# A nanobody against a domain of cardiac myosin-binding protein C

The target was a fibronectin type-III domain of human cardiac myosin-binding protein C, a regulator of heart muscle contraction.

Target sequence: EPTHLAVEDVSDTTVSLKWRPPERVGAGGLDGYSVEYCPEGCSEWVAALQGLTEHTSILVKDLPTGARLLFRVRAHNMAGPGAPVTTTEPVTVQEI

The site spanned strands and loops between target Tyr37 and Leu69, a surface mixing hydrophobic side chains, such as Leu49 and Pro64, with charged ones, such as Glu44, Lys61 and Asp62.

Starting nanobody: QVQLVETGGGLVQPGGSLRLSCAASGFTSSPLYMGWARQVPGKGLEWVSYIFSGGNTYYQDSVKGRFTISRDNAKSTVYLQMNSLKPEDTAVYYCATAHFPYGYYYPEPSWGQGTQVTVSS

Here is the predicted structure of the unmutated complex.
């Protein structure tokens, strides 16, 4: 799984995330990362982007102001998605 | 292209009720969330309530217990039932959503034109 998932910045409608690659990448190398978010207490995760990013950072846009969200990141290789890393505390979408 | 049309605003006495509707069209994929924000006179825009694609609902503290958000996926319509209205609820209410356009990695926001709600005795 990716490591050191951190929130770098928060605005009224955006959250900026950064992480590090997993220590081990399976056969065929890394295909990219998926990013999802979930309102606090949710049962279903929402895709932050349609597909994978090859970068280790993302600006998640167009979030509802005031929402309390958890974020998770998974690395993907040709064997499929790996285990996620999840933010430990909900992030409030509101500029301080 | 996504279009959002709000209806249901108007003038109501304190303690009264209104039901806002937002009819959406033009989505190429399911919206990530739909909801309502309001522009209160002399203040900035603030979110009121939203419903996420998985069904979770959120409410601003000042409206919890008085407002209920719901949706009808068959009609692509979201509703805001507003009960026990107070003068401080006076605002222009905007419907808002985000969705993925076909072939795009990032979502795009859409906003309606707004409907006026006035709570005054």
């Amino acid at each position: 799984e990716p490591t050191h998932l951190a929130v770098e910045d928060v605005s009224d409608t955006t959250v900026s995330l950064k992480w590090r690659p997993p220590e081990r990448v399976g056969a065929g190398g890394l295909d990219g990362y998926s990013v999802e978010y979930c309102p606090e207490g949710c049962s279903e995760w929402v895709a932050a982007l349609q597909g994978l990013t090859e970068h280790t950072s993302i600006l998640v846009k167009d979030l509802p102001t005031g929402a309390r969200l958890l974020f998770r990141v998974r690395a993907h290789n040709m064997a499929g998605p790996g285990a996620p890393v999840t933010t430990t505390e909900p992030v409030t979408v509101q500029e301080i | 292209q996504v279009q959002l049309v709000e209806t249901g605003g108007g003038l109501v006495q304190p303690g009264g009720s209104l039901r806002l509707s937002c009819a959406a069209s033009g989505f190429t994929s399911s919206p990530l969330y739909m909801g309502w924000a309001r522009q209160v006179p002399g203040k900035g825009l603030e979110w009121v309530s939203y419903i996420f694609s998985g069904g979770n609902t959120y409410y601003q503290d000042s409206v919890k217990g008085r407002f209920t958000i719901s949706r009808d996926n068959a009609k692509s319509t979201v509703y805001l039932q507003m009960n026990s209205l107070k003068p401080e609820d006076t605002a222009v209410y905007y419907c808002a959503t985000a969705h993925f356009p076909y072939g795009y990695y990032y979502p795009e926001p859409s906003w309606g034109q707004g409907t006026q709600v006035t709570v005054s005795s």

Numbering is sequential along each chain and follows no antibody scheme. All substitutions were in the binder. Every structure and binding outcome was a computed prediction, with nothing measured.

## 1. p.Leu32Asn + p.Pro107Leu

The starting nanobody, the first working design, had no reliable modelled placement, so no partners could be assigned to Leu32 in CDR1 or Pro107 in CDR3. Making the former polar and the latter more flexible was expected to hurt. The variant also lacked a reliable placement, leaving the cause unknown.

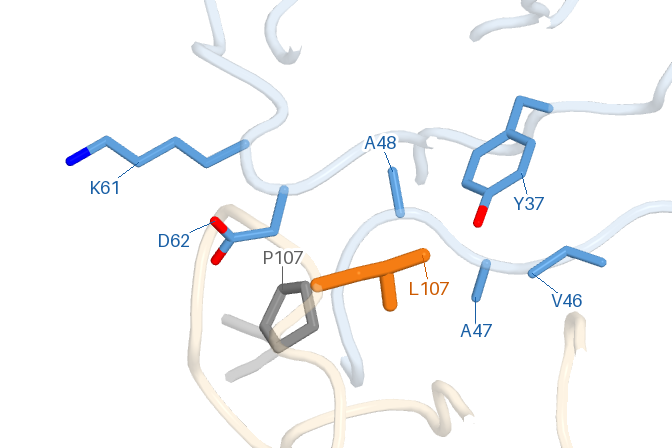
Binder p.Pro107Leu with target Tyr37, Val46, Lys61 and Asp62; the old side chain is gray, the new one orange and the target's residues blue. Throughout, dashed lines are the polar contacts of just the one model drawn; a bond that most other predictions lack is treated as absent in the text.

## 2. p.Tyr50Phe

Tyr50 in CDR2, without assignable contacts, lost its hydroxyl. This was expected to hurt. The ring could no longer form side-chain hydrogen bonds, but the uncertain complex could not show whether that mattered.

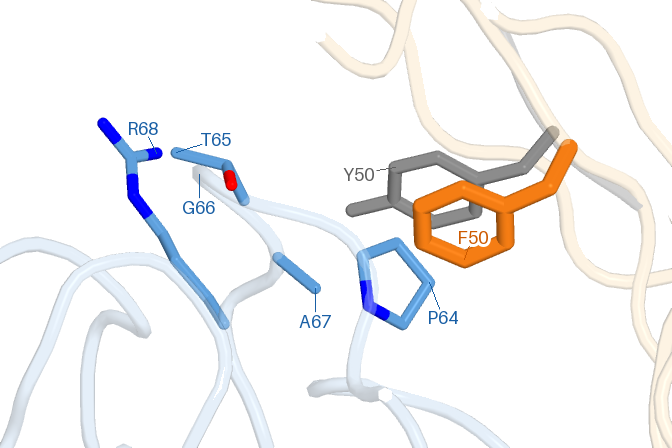
Binder p.Tyr50Phe with target Pro64, Thr65, Gly66 and Ala67.

## 3. p.Tyr50His

The same tyrosine became histidine, a smaller polar ring. Again the change was expected to hurt, and docking stayed uncertain. Together, the two replacements suggested a need for the hydroxyl at tyrosine's full reach.

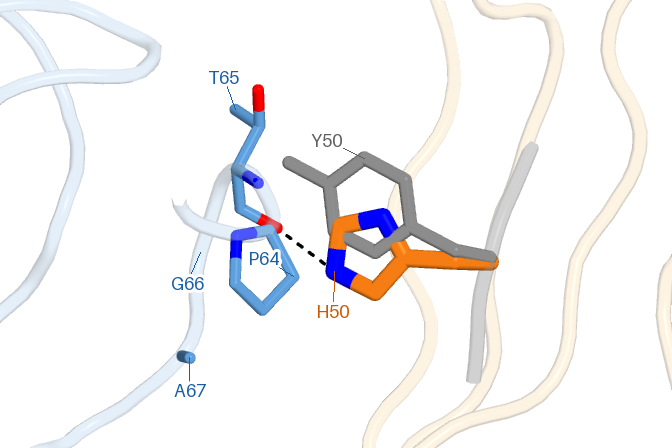
Binder p.Tyr50His with target Pro64 to Ala67, the old binder overlaid on the new pose.

## 4. p.Tyr106Trp + p.Pro107Val

Neither CDR3 residue had a known partner. A larger ring followed by a branched side chain was expected to hurt, and no dependable interface emerged to explain why.

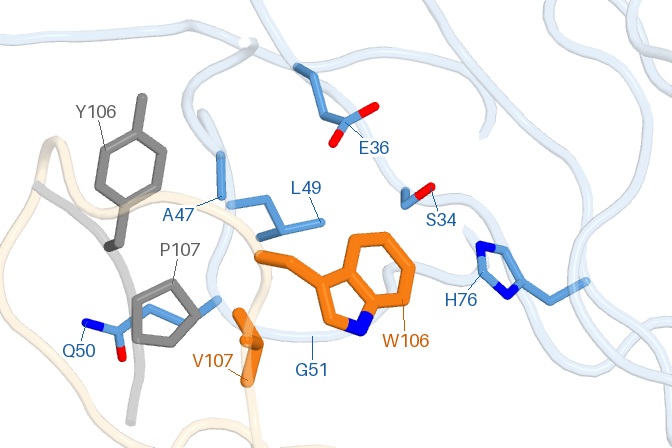
Binder p.Tyr106Trp + p.Pro107Val with target Glu36, Leu49 and Gln50, the old binder overlaid on the new pose.

## 5. p.Glu108Arg

This substitution reversed a CDR3 charge whose surroundings were undefined. It was expected to hurt. With the placement still unresolved, no particular repulsion could be blamed.

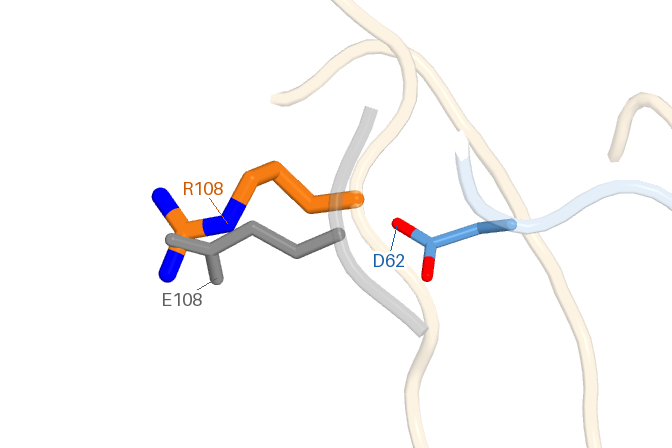
Binder p.Glu108Arg with target Asp62.

## 6. p.Tyr50Phe + p.Tyr106Phe

Two tyrosines without established partners lost their hydroxyls. The pair was expected to hurt and yielded no trustworthy complex. Since p.Tyr50Phe had been unfavorable alone, little could be learned about Phe106.

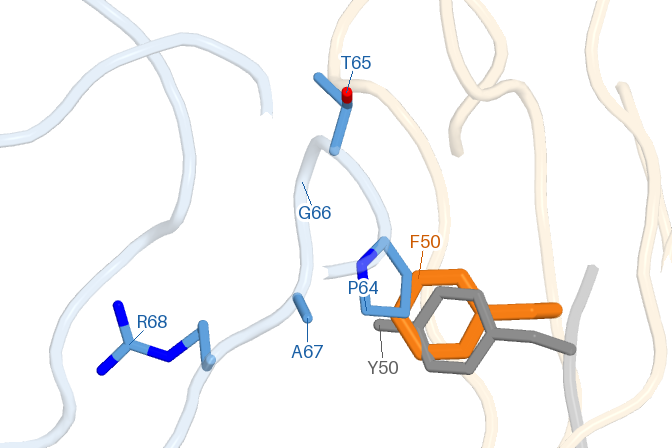
Binder p.Tyr50Phe with target Pro64 to Arg68.

## 7. p.Tyr105Phe + p.Pro109Ile

Tyr105 and Pro109, both in CDR3, likewise had no assignable contacts. Their replacement was expected to help, and this became the working design.

A credible interface appeared. Phe105 lay against target Gln50, with a hydrogen bond between their backbones, and Ile109 rested on target Asp62. A less polar ring or release from proline's constraint may have let the loop settle, but neither was tested alone.

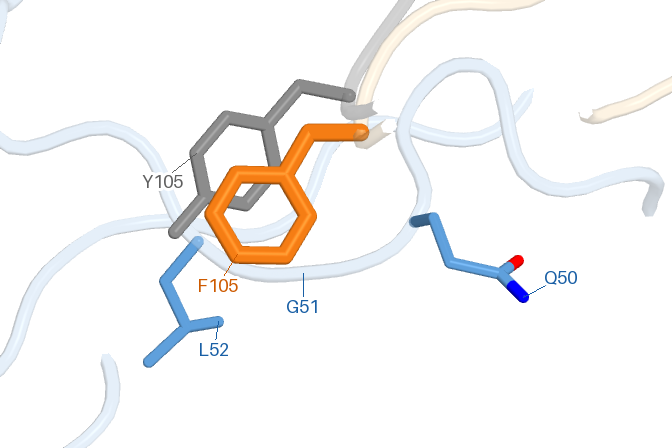
Binder p.Tyr105Phe with target Gln50, Gly51 and Leu52.

## 8. p.Leu32Val

Leu32 in CDR1 leaned on target Val46. Shortening it was expected to hurt.

Val32 still reached Val46, and framework Trp47 gained contact with target Pro64 and Thr65. However, binder Phe52 lost target Leu69, and binder Phe100 lost target Ala48. The shorter side chain may have shifted the nanobody at the expense of this aromatic packing.

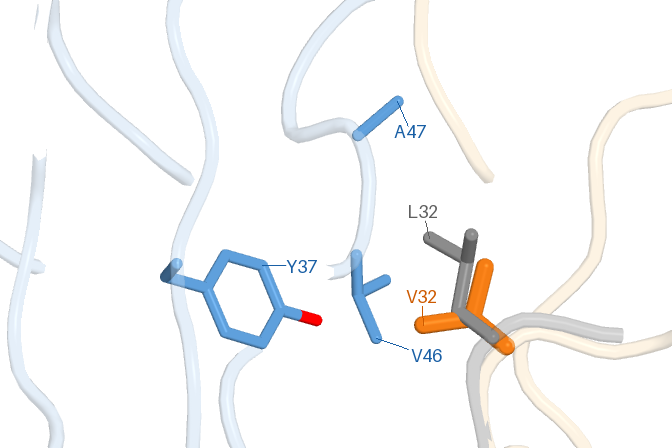
Binder p.Leu32Val with target Tyr37, Val46 and Ala47.

## 9. p.His99Gly + p.Pro109Arg relative to the start (p.His99Gly + p.Ile109Arg in the working design)

In CDR3, His99 had no persistent partner, while Ile109 touched target Asp62. Replacing both was expected to hurt.

Arg109 kept that contact and added a hydrogen bond involving the backbone, and Trp47 again met target Pro64 and Thr65. These gains did not explain the result. Glycine may have loosened the loop, though its effect could not be separated from arginine's.

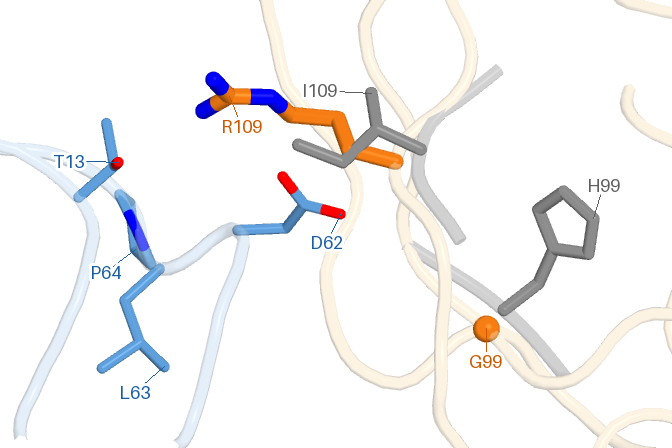
Binder p.His99Gly + p.Ile109Arg with target Thr13, Asp62, Leu63 and Pro64.

## 10. p.Ser30Gly + p.Gly54Thr

Ser30 in CDR1 made no lasting contact, and Gly54 in CDR2 only grazed target Glu44. The pair was expected to help and was carried forward.

Gly30 stayed clear of the target, whereas Thr54 nestled against target Cys42 and Glu44. Binder Tyr50 gained a hydrogen bond to the Pro64 backbone, and Trp47 met Pro64 and Thr65, as it had in two unfavorable designs. Threonine plausibly filled a gap beside the target loop, although Gly30 could have contributed indirectly.

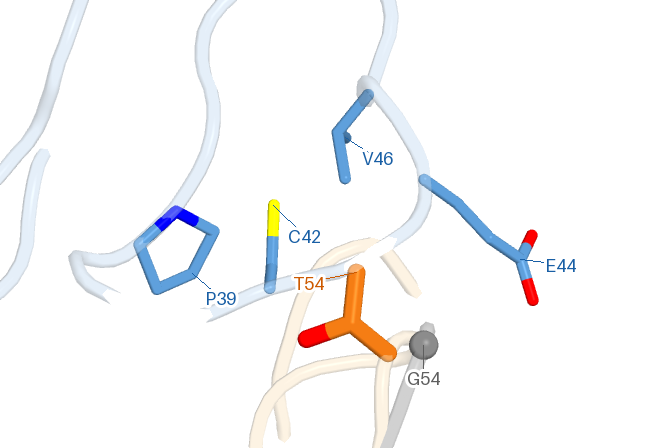
Binder p.Gly54Thr with target Pro39, Cys42, Glu44 and Val46.

## 11. p.Tyr33Asp

Tyr33 in CDR1 covered target Pro64 and hydrogen-bonded to the backbone of target Asp62. Aspartate was expected to hurt greatly.

The model no longer placed the nanobody reliably. Aspartate probably lacked both the reach and the flat packing surface, and it would have brought negative charge toward an acidic residue.

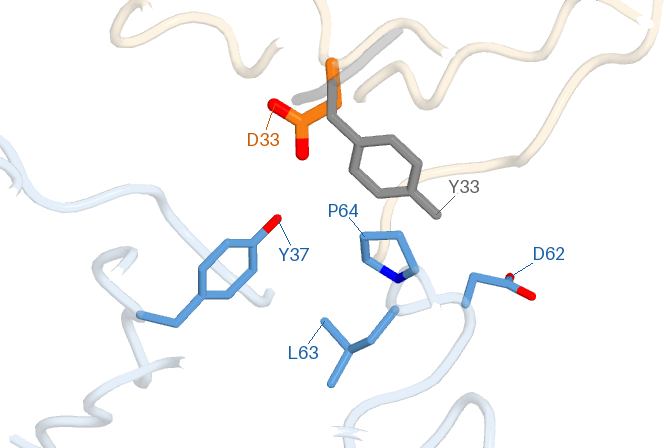
Binder p.Tyr33Asp with target Tyr37, Asp62, Leu63 and Pro64, the variant overlaid on the earlier pose.

## 12. p.Ala98Met

Ala98, at the base of CDR3, just brushed target Asp62. The longer methionine was expected to hurt severely.

Met98 made fuller contact with Asp62, but pressing a hydrophobic chain against a carboxylate may have crowded it or deprived it of water.

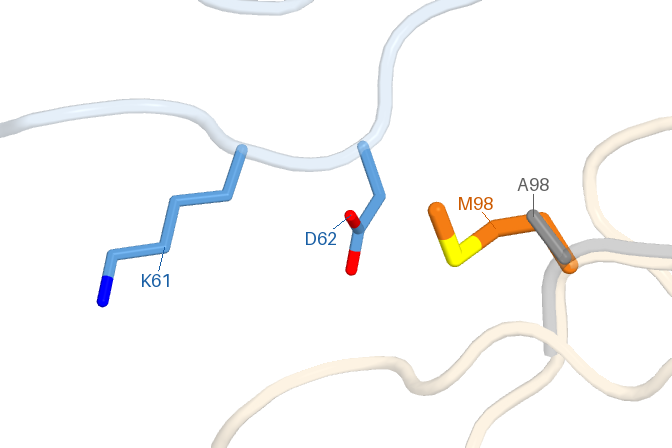
Binder p.Ala98Met with target Lys61 and Asp62.

## 13. p.Tyr50Phe + p.Phe105Leu

Tyr50 now lay on target Pro64 and Ala67, hydrogen-bonding to their backbones and that of Thr65. Phe105 spread along target Leu49 to Thr53. The double substitution was expected to hurt.

Phe50 retained the packing but lost the hydrogen bonds. Leu105 kept its backbone bond to Gln50 but no longer reached Leu52 or Thr53. Either loss could have mattered, and the first agreed with the earlier results at position 50.

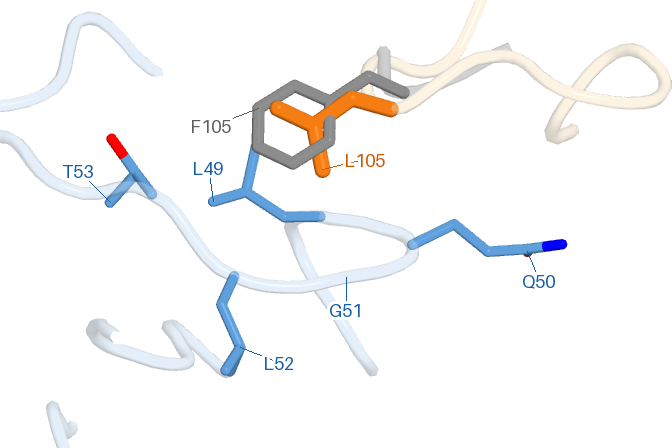
Binder p.Phe105Leu with target Leu49 to Thr53.

## 14. p.Leu32Val + p.Ile109His

Leu32 contacted target Val46, and Ile109 target Asp62. Changing them together was expected to hurt substantially.

No dependable placement survived. Val32 had already been unfavorable in an earlier background, and histidine may have compounded the damage, though it was never tested alone.

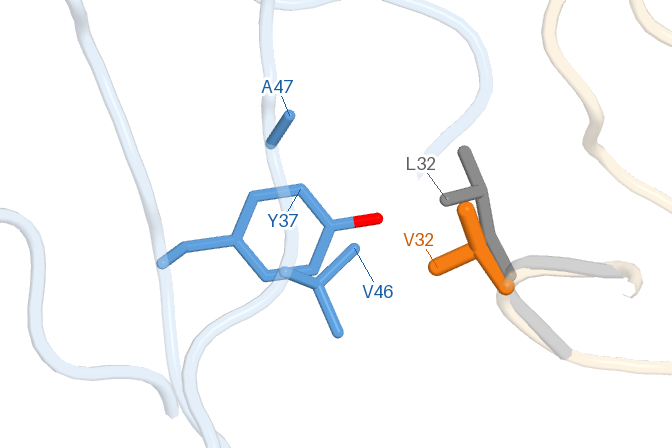
Binder p.Leu32Val with target Tyr37, Val46 and Ala47.

## 15. p.Thr54Ile + p.Phe100Thr

Thr54 sat against target Cys42 and Glu44, while Phe100 in CDR3 covered target Ala48, Leu49 and Gln50. This combination was expected to hurt badly.

The docking became uncertain. Removing a broad aromatic contact was a plausible cause, as was placing a larger, nonpolar group beside Glu44.

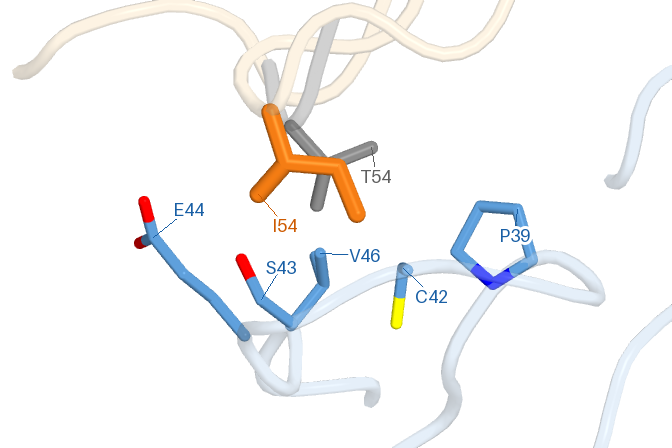
Binder p.Thr54Ile with target Pro39, Cys42 and Glu44, the variant overlaid on the earlier pose.

## 16. p.Tyr106His

Tyr106 in CDR3 rested on target Leu49 and Ile58. Histidine was expected to help, and it was kept.

His106 lay against target Lys61 instead. The smaller polar ring may have fitted this edge more comfortably, though the exchange of contacts did not clearly explain the gain.

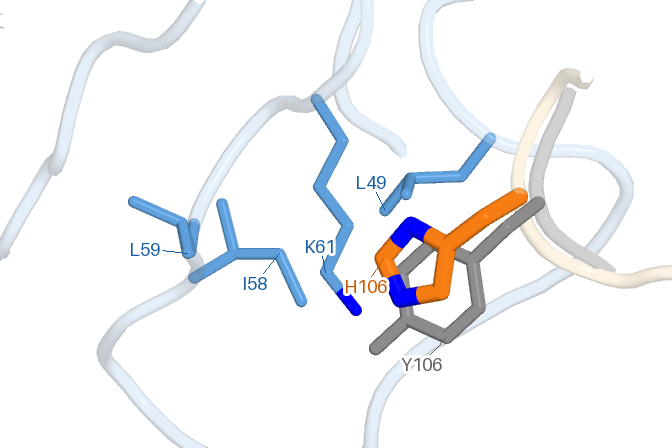
Binder p.Tyr106His with target Leu49, Ile58, Leu59 and Lys61.

## The resulting nanobody

Design 16 was the best overall, carrying p.Ser30Gly + p.Gly54Thr + p.Tyr105Phe + p.Tyr106His + p.Pro109Ile. Its modelled interface was confident, and it was predicted to bind far better than the start.

Final sequence: QVQLVETGGGLVQPGGSLRLSCAASGFTSGPLYMGWARQVPGKGLEWVSYIFSTGNTYYQDSVKGRFTISRDNAKSTVYLQMNSLKPEDTAVYYCATAHFPYGYFHPEISWGQGTQVTVSS

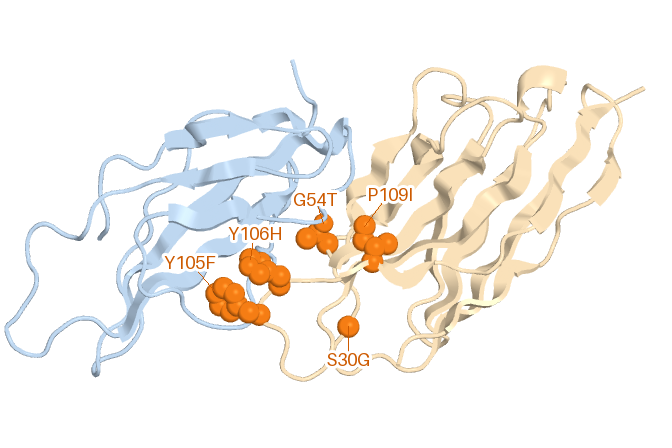
The final complex, with the target pale blue, the binder pale orange and side chains that differ from the start as orange spheres.

## What the target asks of a binder

The predictions favored aromatic side chains laid along the target's loops. Around target Asp62 to Ala67, binder Tyr33 and Tyr50 combined packing with hydrogen bonds to the target backbone. Binder Trp47, Phe52 and Tyr58 extended that surface, and Asn56 bonded to the backbone of target Glu40, though these four were never varied. Binder Phe100 and Phe105 covered target Ala48 to Thr53.

At the margins, the favored binder had leucine at 32, small polar threonine at 54, histidine at 106 and isoleucine at 109, with the choices at 54 and 109 supported only by paired substitutions. The predictions argued against aspartate at 33, bulk at 98, shortening Leu32, removing the Tyr50 hydroxyl, and combinations that stripped the rings from 100 or 105.